Target, a DUF6950 domain-containing protein from Oceanibaculum: MMVDLRRLPGWEARLEAMLRAAEGRPFSWGECDCCLLAADAVHALTGHDYAAGWRGLYRSRKAAVSRLITVHGTADLAILATETLGAEVPPGQARRGDIAAVPVRGQPAFGGVMLGVVESGGRVATLTPGGLKRWPLSVARHCWRVG

Starting design, a 94-residue minibinder: SPREYRRRKNALILKLLDERENSPARSARTDALGDRAFRDYVELAQRQYEARRAGRDDEEPPETAAIGEELRALLRELFGDDFERALAEFEAEQ

Modelled complex:
């Protein structure tokens, strides 16, 4: 059953603070990765933490994939985001704070995408091993409303 | 049930793959085999997921069987007699 999410007062400042903090942290599976960035964004916007019970419990890409398959039956991130956040919205209707999936090479286990958060200026912020990166929202394959 | 059997067998496969990842005896060659086995495991799990969502839990698609055969061959190469022993113990408990 889906949680009915509502954005908190001041969510804009909370999102910016979360992204600033992510910019300063090295990528690390289970502490600071693309799925956790998406969960951190939802938490900043709404106070709800979808990563509760996940942080610190895996230390590698393979362990992340394996835990997702064990718990949910799939590691496909678009399937999991739809089950968590509800029906997709068109990228043209995505707003700052919404979650997006952007294509990534070499990640078939995740369904060929990584998760990120829509930010101002029509961009999607994602956390990669090379740090926090921004992409035009136009490259997103999927978007989900938060709140 | 067939679904419960598959779940238990997948758990065994995952346990073996995780043990391999943490082994001090890893090499570049066995890392490559382990990566292939992991990809097969993930693909198998995804196709089983899709079949479950489609209501076809009682049928095993032919491509799932082929993936399973390749995965077993890789696990035999990675673990040798230890794999055969682990599988025999698993089957005896079912």

The site ran from target K62, along a helical face bearing V65, S66 and I69, to G73, T74, I79 and E83. The binder covered it with helices 1 and 2. All structures and binding outcomes described here were computed, not measured.

In trial 1, predicted affinity following Y41M/V42L/A45I turned out far lower. All three original helix 2 residues had rested against target I69, with V42 also reaching V65 and A109. The variant could not be placed reliably. Larger side chains at 42 and 45 may have crowded the interface, but no substitution was isolated.

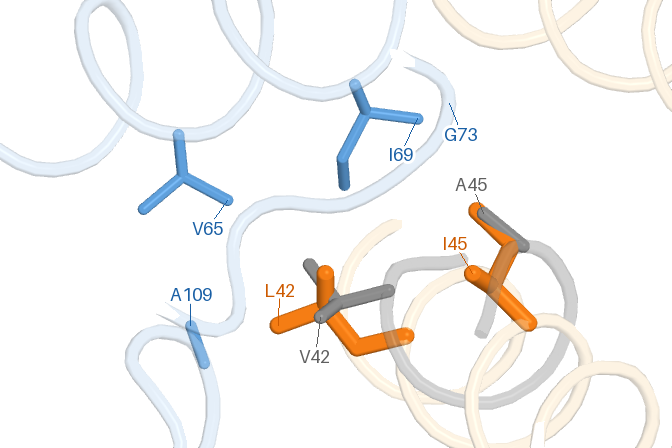
V42L/A45I near target V65, I69 and A109, with old side chains gray, new ones orange and target residues blue. In every panel, a dashed line is a polar contact in that particular model; only those that persist from model to model count as bonds in the text.

Following Y49N in trial 2, the modeled complex was much less stable. Binder Y49 had lain against target G73, T74 and I79 and hydrogen-bonded to E83. No dependable binding mode emerged, suggesting that a short amide could not replace the ring.

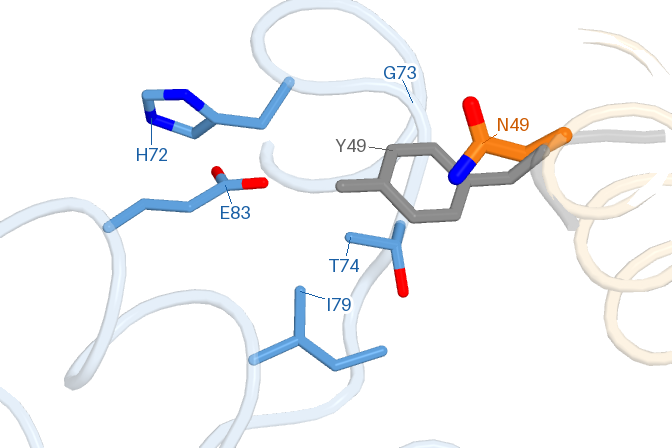
Y49N, overlaid on the earlier pose, near target G73, T74, I79 and E83.

When F38Y/Y49W/R53F was modeled in trial 3, the complex was greatly destabilized. Binder F38 had contacted target K62 and V65, and R53 had formed a salt bridge with E83. Removing that charge or enlarging either ring could have been responsible, but the variant's placement was too uncertain to tell.

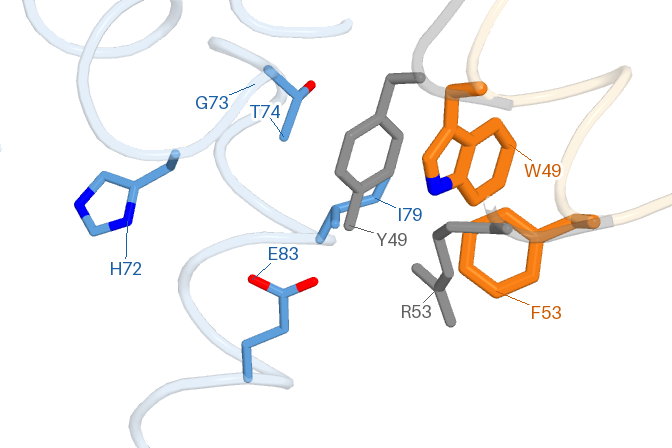
Y49W/R53F, overlaid on the earlier pose, near target I79 and E83.

Applied to the incumbent in trial 4, F38E/V42H/R52S was predicted to disfavor binding strongly. Binder F38 and V42, both against target V65, became polar, while R52 had only grazed G73. Without a credible model of the complex, their effects could not be separated.

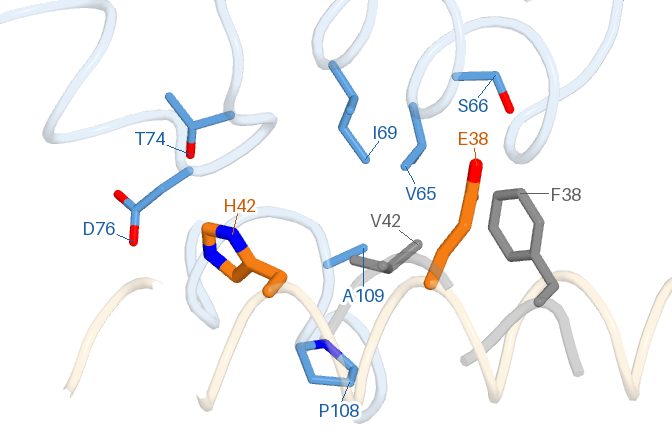
F38E/V42H, overlaid on the earlier pose, near target V65, I69 and A109.

The D18M variant of trial 5 was a stronger predicted binder than the incumbent. On helix 1, D18 had made no consistent contact, whereas methionine settled against target A63. A flexible nonpolar chain probably suited that small methyl group better than a carboxylate did. Although binder V42 lost touch with target V65, D18M was carried forward.

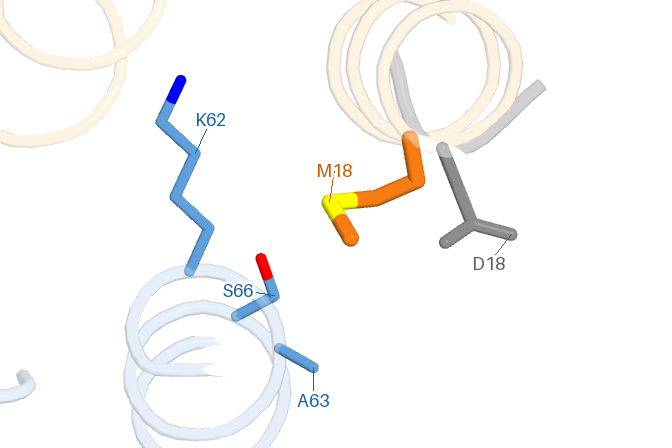
D18M near target K62, A63 and S66.

With L14M/E21Q/F38H in trial 6, the binder was expected to hold the target much more loosely. Binder L14 had contacted target S66, while E21 and F38 had both met K62. No reliable pose was found. Glutamine could not preserve the E21 salt bridge, one possible contributor to the loss.

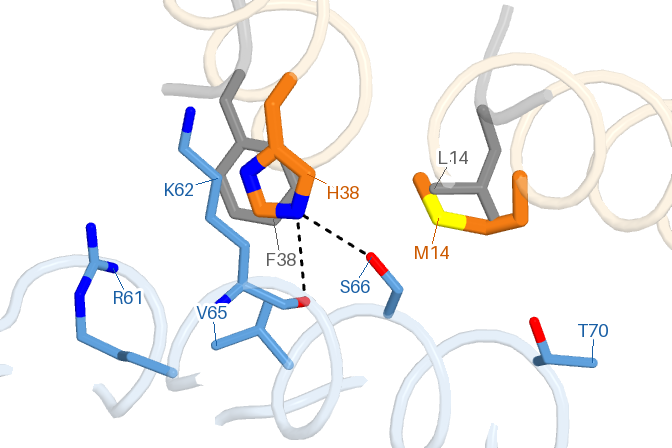
L14M/F38H near target K62, V65 and S66.

In trial 7, computed affinity following E21D/Y41E/Y49H turned out far lower. The shorter D21 no longer engaged target K62, and E41 gave up the tyrosine's contact with I69. H49 still met target G73, T74 and I79 and hydrogen-bonded to E83, so the contacts pointed toward positions 21 and 41 as likelier causes.

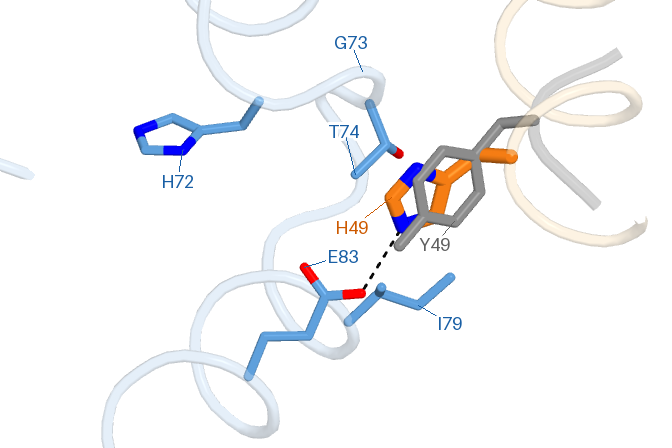
Y49H near target G73, T74, I79 and E83.

Following E21S/A45Q/Q46N in trial 8, the modeled complex was less stable. Binder S21 only brushed target K62, and the salt bridge disappeared. Q45 stayed against target I69, while N46 kept the hydrogen bond to T74 and added others to the backbone of A75 and A109. These gains, and new packing elsewhere, may not have compensated for the lost charge pair.

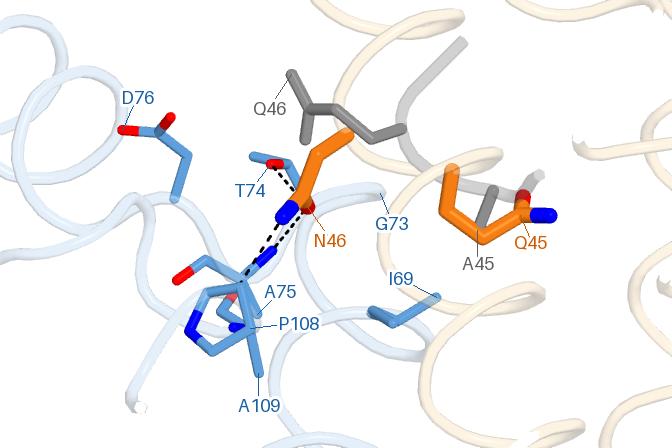
A45Q/Q46N near target I69, T74, A75 and A109.

When L14F/D35S/F38L was modeled in trial 9, the complex was severely destabilized. Serine removed the charge through which binder D35 had paired with target K62, and the other substitutions reshaped side chains facing S66 and V65. The variant's position was too uncertain to assign blame.

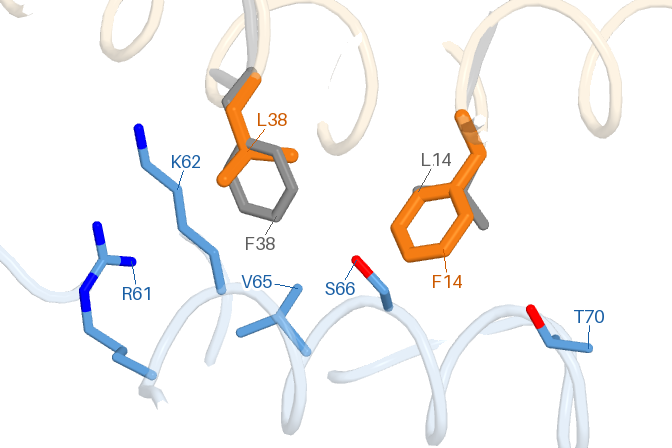
L14F/F38L, overlaid on the earlier pose, near target K62, V65 and S66.

Applied to the incumbent in trial 10, A11R was predicted to be roughly binding-neutral. Binder A11 had made no lasting contact, and arginine only skimmed target T70, apparently too lightly to matter. Alanine was retained.

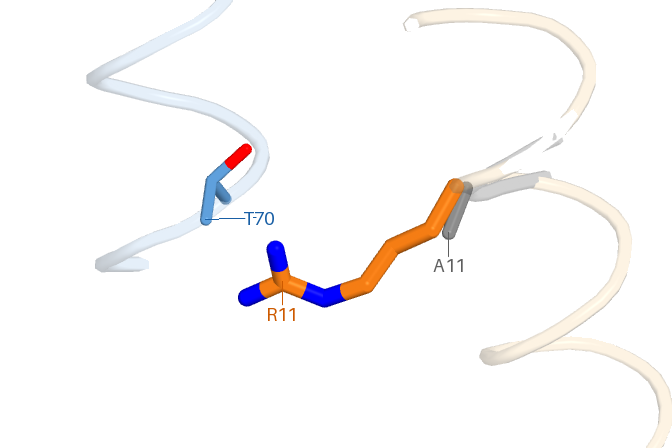
A11R near target T70.

The F38T variant of trial 11 was a far weaker predicted binder than the incumbent. The binder shifted, with T38 meeting target P108 and A109 where phenylalanine had met K62 and V65. Binder E21 traded its salt bridge with target K62 for one with R61, and M18 left A63. A short, branched side chain seemed unable to maintain the original seating.

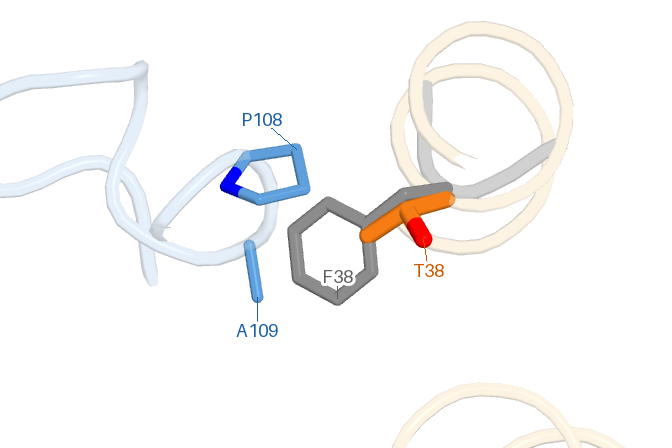
F38T near target P108 and A109, with the old binder overlaid on the new pose.

With Y49Q in trial 12, the binder was expected to hold the target much more loosely. Glutamine reached target G73 but lost T74, I79 and the hydrogen bond to E83. Binder Y41 and A45 also came away from target I69, suggesting that the ring had helped seat this stretch of helix 2.

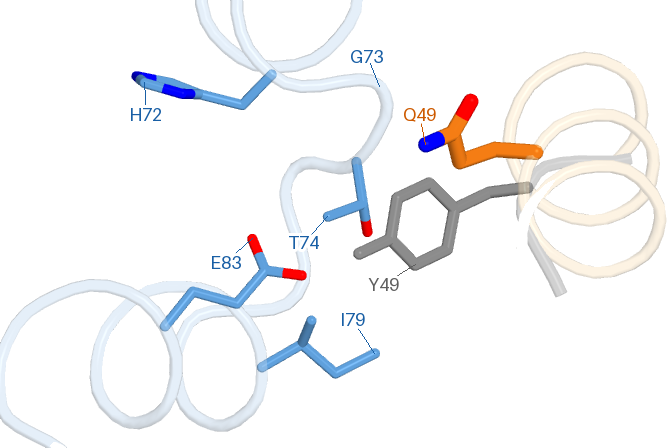
Y49Q near target G73, T74, I79 and E83.

In trial 13, predicted affinity following Y49F turned out essentially unchanged. Phenylalanine preserved the packing against target G73, T74 and I79 without the hydrogen bond to E83. Set beside the asparagine and glutamine results, this implied that the ring mattered more than its hydroxyl. The incumbent kept tyrosine.

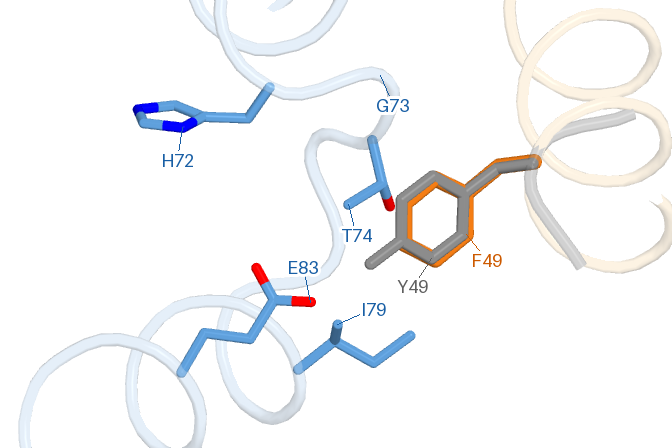
Y49F near target G73, T74, I79 and E83.

Following F38E/Y41M/Q46R in trial 14, the modeled complex was more stable. Binder E38 stayed against target K62 and formed a salt bridge with R61, unlike the uncharged threonine. M41 only grazed target I69, and R46 exchanged the hydrogen bond to T74 for packing against D76. Binder L14 gained contact with target I69 as V42 lost it, and M18 reached S66.

Better charge matching was a plausible explanation, though no substitution could be credited alone. All three were carried forward. F38E and Y41M had each appeared in a much weaker predicted binder, showing how a combination can obscure its members' effects.

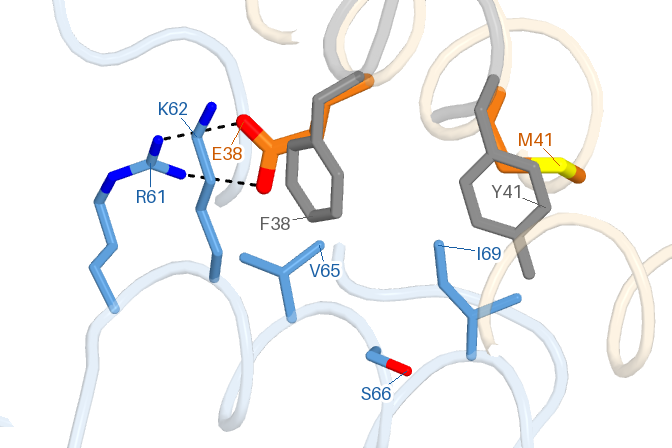
F38E/Y41M near target R61, K62 and I69.

When L14Y/S27N/R46M was modeled in trial 15, the complex was greatly destabilized. Binder L14 had fitted against target S66 and I69, and R46 against D76, while S27 lay in a loop without sustained contact. No trustworthy pose resulted. Extra bulk at 14 or lost charge at 46 could have contributed.

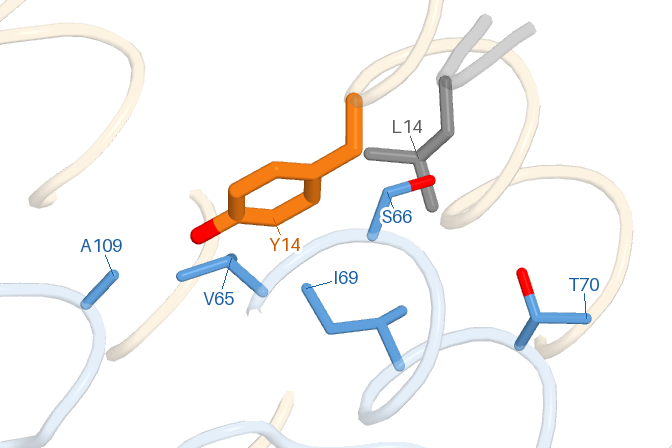
L14Y near target S66 and I69.

Applied to the incumbent in trial 16, E50R was predicted to leave binding about the same. Either side chain made only glancing contact with target I79. Binder R46 switched from packing against target D76 to forming a salt bridge with it, without clear benefit, and E50 stayed.

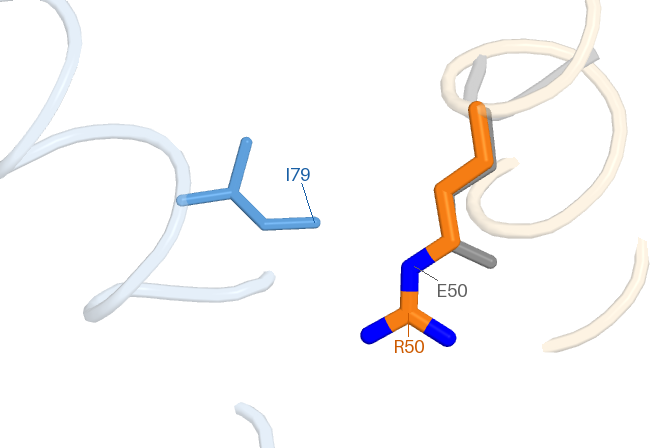
E50R near target I79.

The best design overall was D18M/F38E/Y41M/Q46R, with a confidently modeled interface and far stronger predicted binding than the start: SPREYRRRKNALILKLLMERENSPARSARTDALGDRAERDMVELARRQYEARRAGRDDEEPPETAAIGEELRALLRELFGDDFERALAEFEAEQ

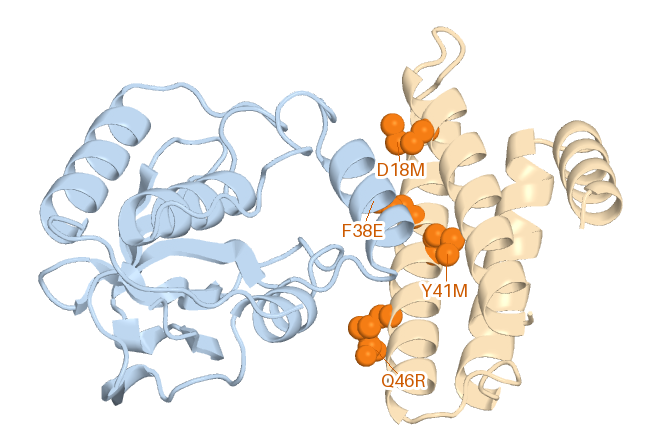
The final complex, with the target pale blue, the binder pale orange and the substituted side chains as orange spheres.

For this target, the predictions favored acidic binder residues around target R61 and K62, supplied by E21, D35 and E38, and arginines at 46 and 53 facing target D76 and E83. Between these charged ends, they favored nonpolar packing: binder M18 against target K62, A63 and S66, L14 against S66 and I69, A45 against I69, and V42 against A109. Binder position 49 called for a ring over target G73, T74 and I79, with tyrosine and phenylalanine serving about equally. M18 and that ring had the most direct support, since they were examined through single substitutions.

The clearest things to avoid were asparagine or glutamine at binder position 49 and threonine at 38. Shortening or neutralizing E21, removing the charge of D35 or R53, and enlarging L14, V42 or A45 also accompanied weaker predicted binding, though only within combinations.